A protein surface rich in arginine and lysine poses an awkward problem for a binder. Charged groups are well solvated, so pairing them repays little unless the geometry is good, and any nonpolar surface between them must be covered without stranding a charge. The target here was one such protein, the very short patch repair endonuclease of an Opitutae bacterium, and the binder was a 91-residue miniprotein.

Target sequence: MSPKARSRHMAKIRSRDTKPELAVRRALRLLGFKFRSGNTTVARLPGRPDFVLSDRATVLFVHGCFWHRHMNCAANRTPKTNIAFWRKKFAGNIARDRKATRELRRLGWRVLTLWECQTGSQNHLLQLLDRKLAAT

Starting binder: NEEEEEELEEDIETDIEVLLIIVERDIKPKKMAEAGGSFGAAAASSSGSSSGSMAALLERFKKFLKTLSKRLPPRLKKLVKKIERMIAELQ

The two are predicted to dock like this:
Amino acid sequence: MSPKARSRHMAKIRSRDTKPELAVRRALRLLGFKFRSGNTTVARLPGRPDFVLSDRATVLFVHGCFWHRHMNCAANRTPKTNIAFWRKKFAGNIARDRKATRELRRLGWRVLTLWECQTGSQNHLLQLLDRKLAAT
Amino acid sequence: NEEEEEELEEDIETDIEVLLIIVERDIKPKKMAEAGGSFGAAAASSSGSSSGSMAALLERFKKFLKTLSKRLPPRLKKLVKKIERMIAELQ
């Protein structure tokens, strides 16, 4: 690899990934967990989880803090215009998330949610996932 | 197929580089602060640590490195060896 290509790779790492799902995938690989990504399978699971760890009966959702209304998060600010539209949109997202979680748990799955804001530091994400998945 | 193999190699390279950054930036300085001794005692005064948590994390990294193919490009092989030595020094 050229020095220019290496520098570009390091810049991507320092920007903390622009895709939270990729940071979570990397953490799962670095920790040695076995998993399938939701975008690479014909998923029939409610809510289409981002990751499925079948050997642990666990599914992971990676939620954007704004769209999925992460409580007590700075990114969870309600737009000041079109308030009624946004309230309806957010309520729909929350209802779908809750329905999917209930259905997955009824089918025997543990459901874990990771928020976009928790994926900004790779080391913090590694520690968080290790703690949450080690209990299984 | 050649495109899938190249994509996997890029993913592995990125994962290895991320691991290096974590060890160098987040783990090694904490270990050095703990091992500073009397000569560096003032510099280490603000450190808090959990050795059990770090040991578990290092074991996870060793497992990841074991799953890598020995067919890695020479650049990546050298980087993996560097990381393995750093992890061994921390244990």

Nothing was measured: every structure was predicted, and every effect came from comparing modelled interfaces. Each mutant was made from the best design so far, called the parent, and judged against it. Replacements always refer to the binder.

## Mutant 1: D26E+F64M

The D26E+F64M change seemed to hurt predicted binding. It lengthened an acid in the binder's first helix and exchanged an aromatic ring in the second for a flexible thioether. Neither parent nor mutant had a reliable placement on the target, so contacts could not explain the result.

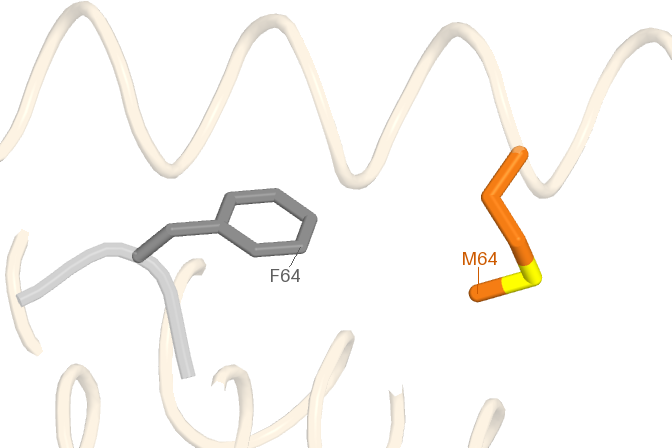
F64M, with the old binder laid onto the new pose and no target residue near enough to draw; close-ups show old side chains in gray, new ones in orange and target residues in blue. These views use one predicted model apiece and draw its polar contacts as dashes; the text goes by what most predictions agree on, which may be fewer bonds.

## Mutant 2: D11Q+D26Y

The D11Q+D26Y variant was predicted to bind worse. Both replacements removed a carboxylate from the first helix, which might disfavor a basic partner, but the binding mode remained too uncertain to say. The starting design stayed the parent.

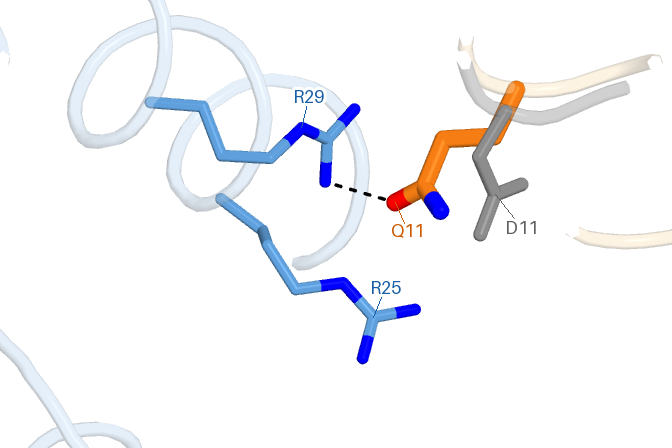
D11Q, with target R25 and R29.

## Mutant 3: T14S+V18I+K63T

Where T14S+V18I+K63T was made, computed affinity slipped. The first helix lost a methyl group at 14 and gained one at 18, while the second lost a positive charge. Again no dependable complex emerged to interpret, and the set was dropped.

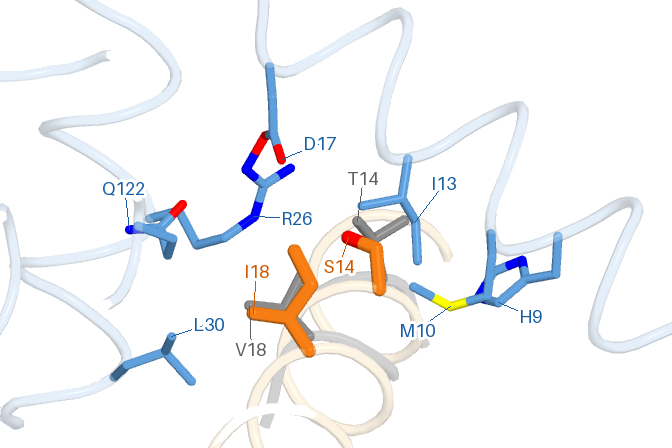
V18I and T14S, with target residues including I13, R26, L30 and Q122.

## Mutant 4: E5D+A56R

After E5D+A56R, the binder was predicted to hold the target more tightly than the parent did. A credible pose now appeared. Binder R56, in the second helix, packed against target D130 and formed a salt bridge with it, which alanine could not do. D5, in the N-terminal loop, made no persistent contact. The arginine was thus the likelier cause, though it was not tested alone. Both replacements were kept.

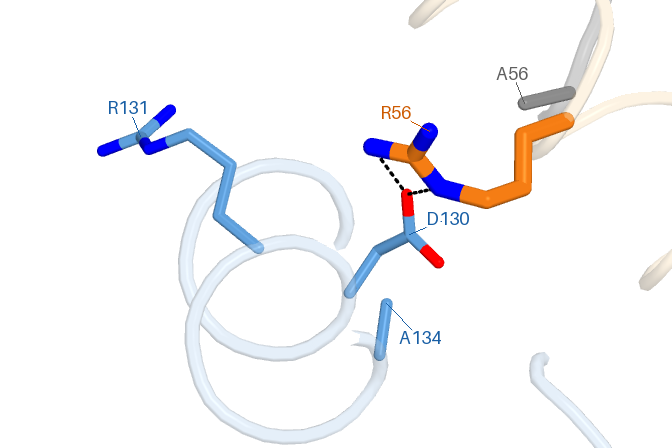
A56R, with target D130, R131 and A134.

## Mutant 5: I21E

With I21E, modelled binding improved. The isoleucine, in the first helix, had made no lasting contact, whereas the glutamate lay against target M10 and paired with target R14. Elsewhere, binder D11 settled against target R29, and binder L20 and E24 engaged target R6, the latter through a salt bridge. An acid apparently suited this basic stretch of the target better than a hydrocarbon did. The mutant became the parent.

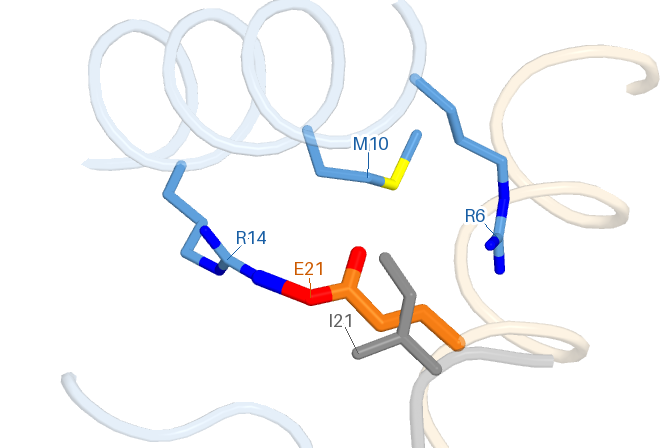
I21E, with target R6, M10 and R14.

## Mutant 6: E7P+T14K

Predicted affinity after E7P+T14K stood above that of the parent. The pose shifted, and P7, in the N-terminal loop, packed on target R29 where the glutamate had found no steady partner. In the first helix, T14 had touched target I13 and R26; K14 retained only R26.

The loop gained further contacts, with binder E2 against target V42, E4 against target K34, and D5 in a salt bridge with target R25. In exchange, binder D11 gave up target R25 and R29, and binder D15 left target L30. Proline restricts the backbone and may have helped position the loop, but the effects were not separated. Both replacements were carried forward.

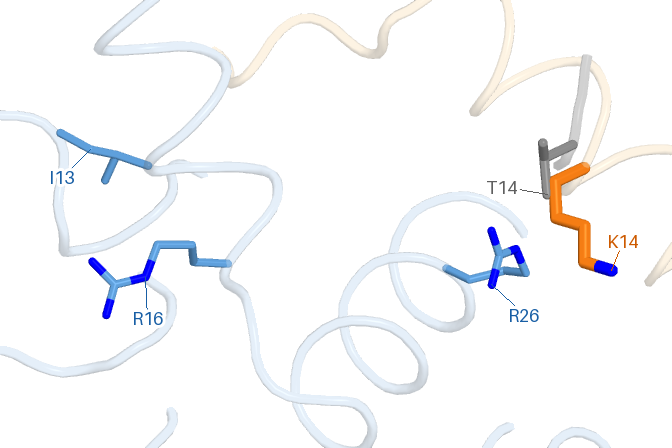
T14K, with target I13, R16 and R26.

## Mutant 7: E2R+L8I+I22R

The E2R+L8I+I22R change seemed to hurt predicted binding severely, and no reliable pose survived. In the parent, loop residue E2 had rested on target R36 and V42, L8 had grazed target R14, and I22 in the first helix had packed on target Q122 and N123. Charge reversal beside an arginine and a long cation in place of a compact packing group were both plausible liabilities. The set was discarded.

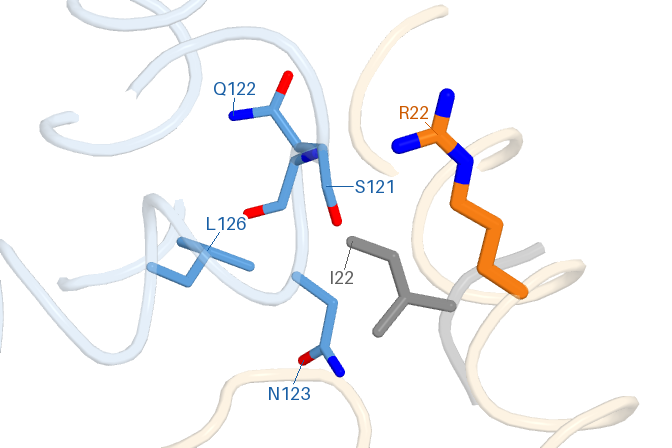
I22R, with the variant laid onto the earlier design's pose beside target S121, Q122, N123 and L126.

## Mutant 8: E2R

The E2R variant was predicted to bind about as well as the parent. The arginine lost the glutamate's packing and sat near the like charge of target R36. Binder E4 left target K34, while binder L57 gained target Q127. Since this was tolerated, the previous loss probably involved L8I or I22R. The parent was retained.

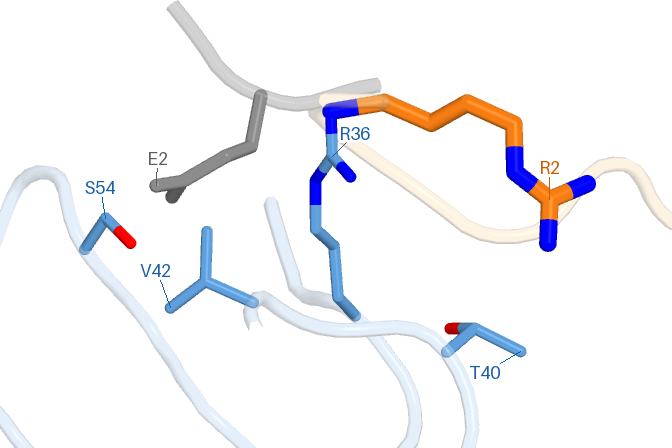
E2R, with target R36, T40, V42 and S54.

## Mutant 9: E3D+D5F

Where E3D+D5F was made, computed affinity was essentially preserved. Binder D5 had paired with target R25 and held target F35 through packing and a backbone hydrogen bond; F5 lay on target T40 instead. Binder residue 3 merely brushed the target in either form, and binder E4 lost target K34. The loop seemed able to trade contacts at little cost. Neither replacement was kept.

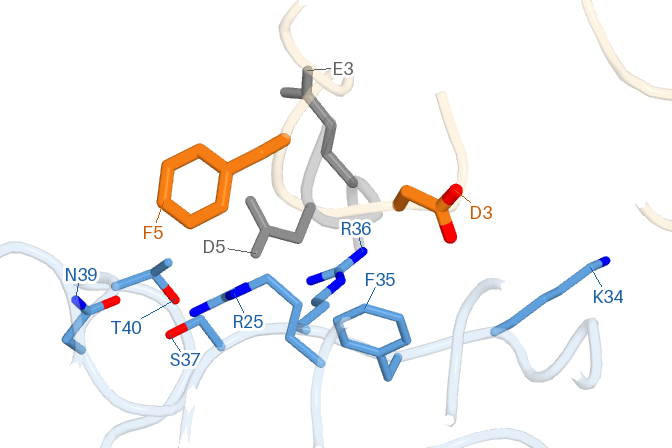
D5F and E3D, with target residues including R25, F35, R36 and T40.

## Mutant 10: D15T+I22Q+R56K

After D15T+I22Q+R56K, the binder was predicted to hold the target far more loosely than the parent did, and its placement became uncertain. Binder D15 had formed salt bridges with target R26 and R29, which threonine cannot do. Glutamine made position 22 polar where it had packed on target Q122 and N123, and lysine removed the guanidinium that had met target D130. Any of these could have mattered, and all were dropped.

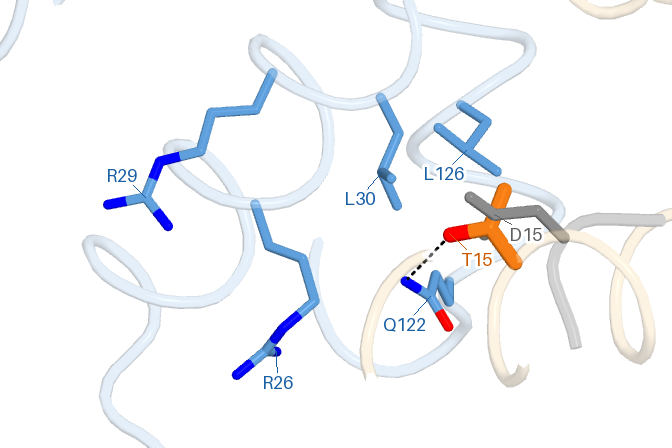
D15T, with target R26, R29, L30, Q122 and L126.

## Mutant 11: L20Y+I22V+K78R

With L20Y+I22V+K78R, modelled binding improved. Binder V22 kept the isoleucine's contacts with target Q122 and N123 and added target L126, although binder R60 no longer packed on target D130. Position 20 in the first helix and position 78 in the third had no stable contact before or after. The smaller branched side chain may have let the helix seat better, though indirect effects of its companions could not be excluded. All three entered the parent.

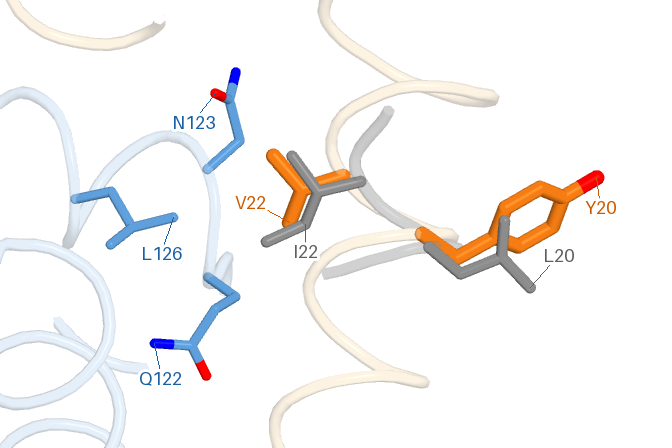
I22V and L20Y, with target Q122, N123 and L126.

## Mutant 12: F39A+F61K

Predicted affinity after F39A+F61K stood far below that of the parent. No trustworthy pose remained. Binder F61, in the second helix, had covered target L126, and a lysine there would bring charge to a nonpolar contact. F39, in the first helix, had no steady target partner but might have supported the binder's fold. The pair was rejected.

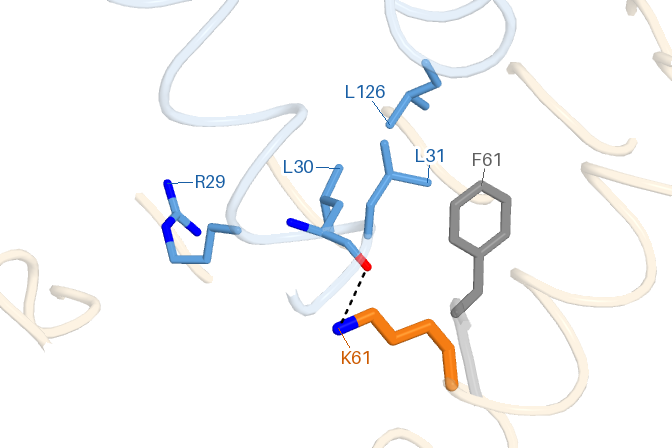
F61K, with target R29, L30, L31 and L126.

## Mutant 13: D26N+P29T+G40A

The D26N+P29T+G40A change seemed to do little to predicted binding. All three sites lay in the first helix. Binder D26 had packed on target N123, which N26 only skimmed, and positions 29 and 40 had no regular partner. Binder R56 gained target A134 and binder L57 gained target Q127, without net benefit. The parent stood.

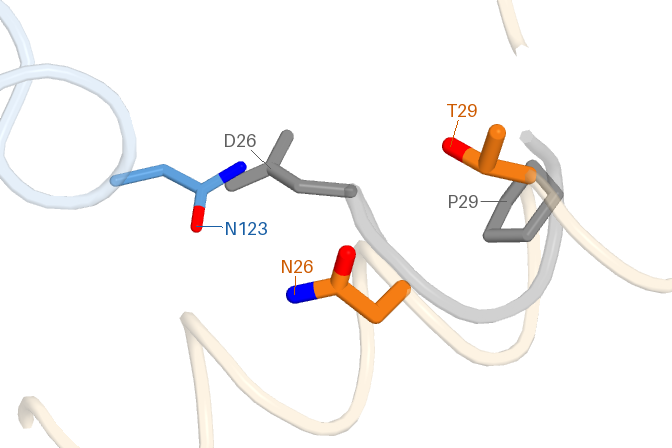
D26N and P29T, with target N123.

## Mutant 14: I27L+G37D+S49M

The I27L+G37D+S49M variant was predicted to bind about equally well. Binder M49, in the loop before the second helix, reached target Q127 as the serine had not, and binder L8 packed on target R14. Position 27 still only grazed target N123, and position 37 remained unengaged. The added contacts were evidently worth little, and the set was not adopted.

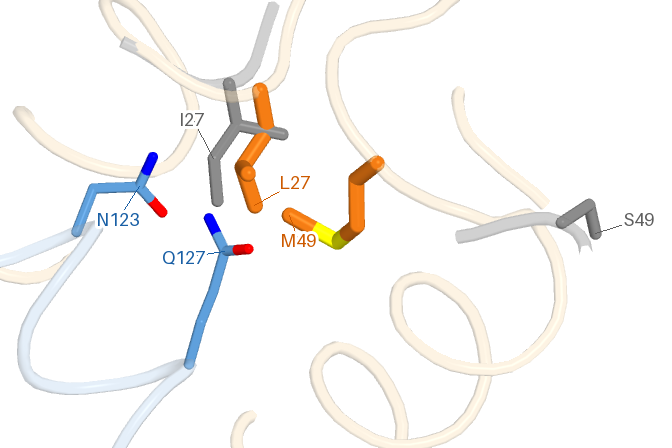
S49M and I27L, with the old binder laid onto the new pose beside target N123 and Q127.

## Mutant 15: R60Q+F64S

Where R60Q+F64S was made, computed affinity slipped. Binder R60, in the second helix, had packed on target L31 and F33, hydrogen-bonded to the L31 backbone and paired with target D130, despite the nearby positive charge of target R56. Q60 made only glancing contacts.

Binder F64 had covered target R29 and L30. S64 kept L30 and hydrogen-bonded to the target backbone at L30 and G32, but lost R29; binder K14 also left target R26. The new hydrogen bonds apparently could not repay the lost packing and ion pairing, and the parent was kept.

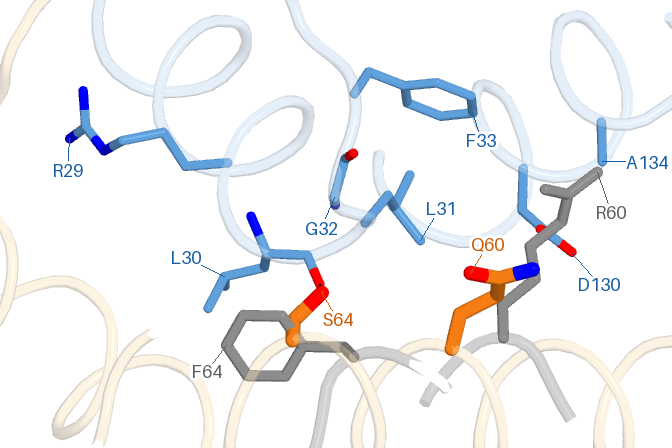
R60Q and F64S, with target residues including R29, L30, L31, F33 and D130.

## Mutant 16: E3N

After E3N, the binder was predicted to hold the target about as tightly as the parent did. A faint contact with target R36 disappeared. Binder E2 also lost R36, salt bridge included, and binder E4 lost target K34, while binder R56 gained target A134. The acid at 3 appeared dispensable, but the replacement offered no gain and was dropped.

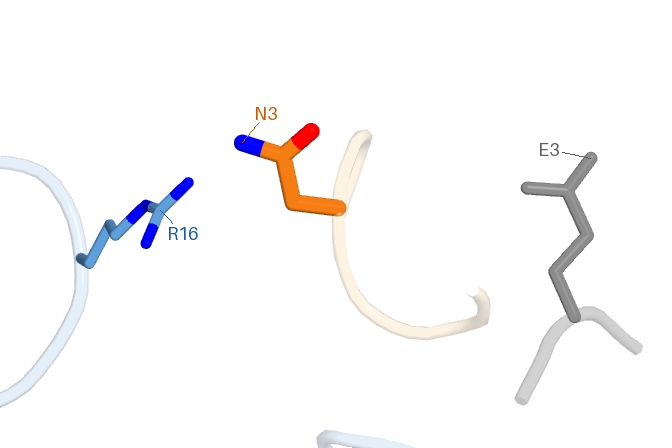
E3N, with the old binder laid onto the new pose beside target R16.

## Mutant 17: D15E

With D15E, modelled binding was little affected. The aspartate had packed on target R26 and paired with both R26 and R29; the longer glutamate packed on both but paired only with R29. In the loop, binder E2 lost target R36 and binder D5 lost its backbone bond to target F35. Either acid seemed to serve, and aspartate stayed.

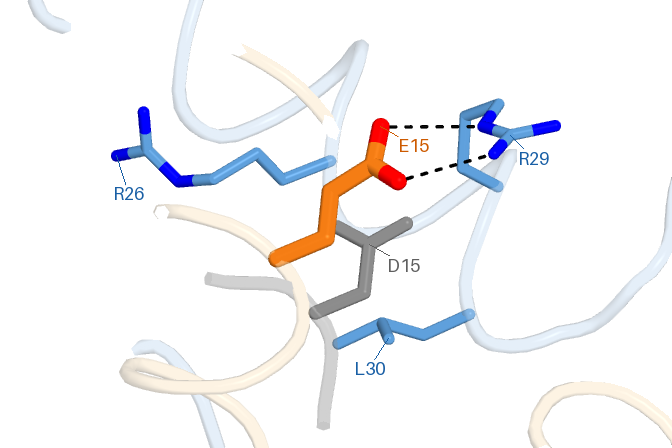
D15E, with target R26, R29 and L30.

## Mutant 18: N1S+E3S

Predicted affinity after N1S+E3S stood roughly level with that of the parent. Neither serine engaged the target steadily, and the original residues had offered only E3's light touch on target R36. Binder E2 lost its packing on R36, binder D5 lost its backbone bond to target F35, and binder R56 gained target A134. The parent was unchanged.

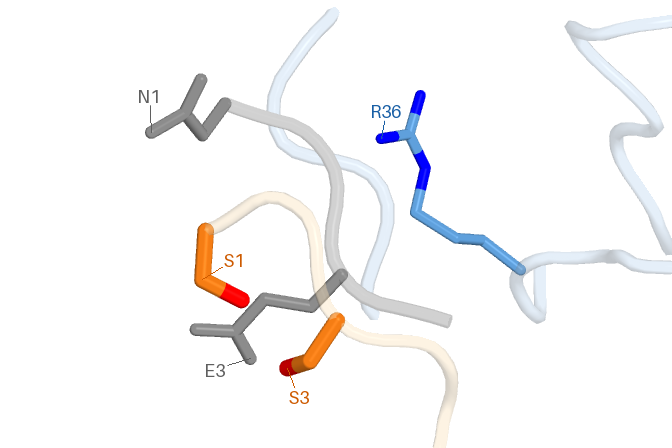
E3S and N1S, with target R36.

## The resulting design

The best design was mutant 11, which carried E5D+E7P+T14K+L20Y+I21E+I22V+A56R+K78R. It had a confidently modelled interface and far better predicted binding than the start.

Final binder: NEEEDEPLEEDIEKDIEVLYEVVERDIKPKKMAEAGGSFGAAAASSSGSSSGSMARLLERFKKFLKTLSKRLPPRLKRLVKKIERMIAELQ

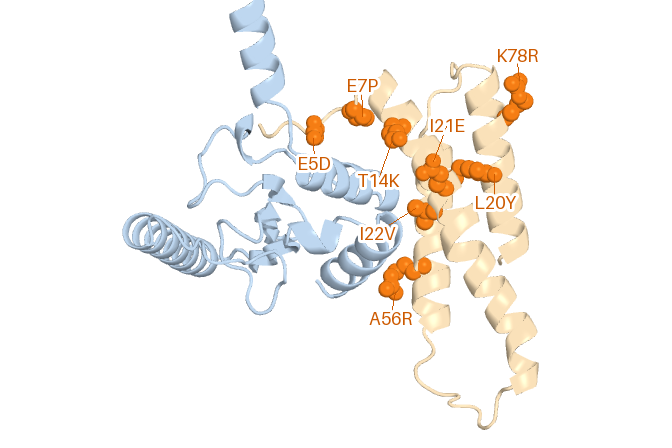
The final complex, with the target in pale blue, the binder in pale orange and side chains that differ from the start as orange spheres.

## What the target favored

The predictions favored a nonpolar center with complementary charges around it. Binder L19 and F64 covered target L30, while V22 and F61 met target L126 and V18 lay against target R26 and Q122. A compact hydrophobic residue at 22 and aromatic rings at 61 and 64 belonged to the best combination.

The favored charges depended on the local partner: an acid at binder 15 for target R26 and R29, and arginines at binder 56 and 60 for target D130. Glutamate at binder 21 also helped, although its contacts did not persist in the final pose. In the N-terminal loop, P7 rested on target R29, while the acids at binder 2 to 5 could be replaced with little predicted effect.

The models argued against polar or charged side chains at binder 22, 61 and 64, against losing the acid at 15, and against shortening the arginines at 56 and 60. Each of these cautions rested on combined replacements, so none was established for a single position.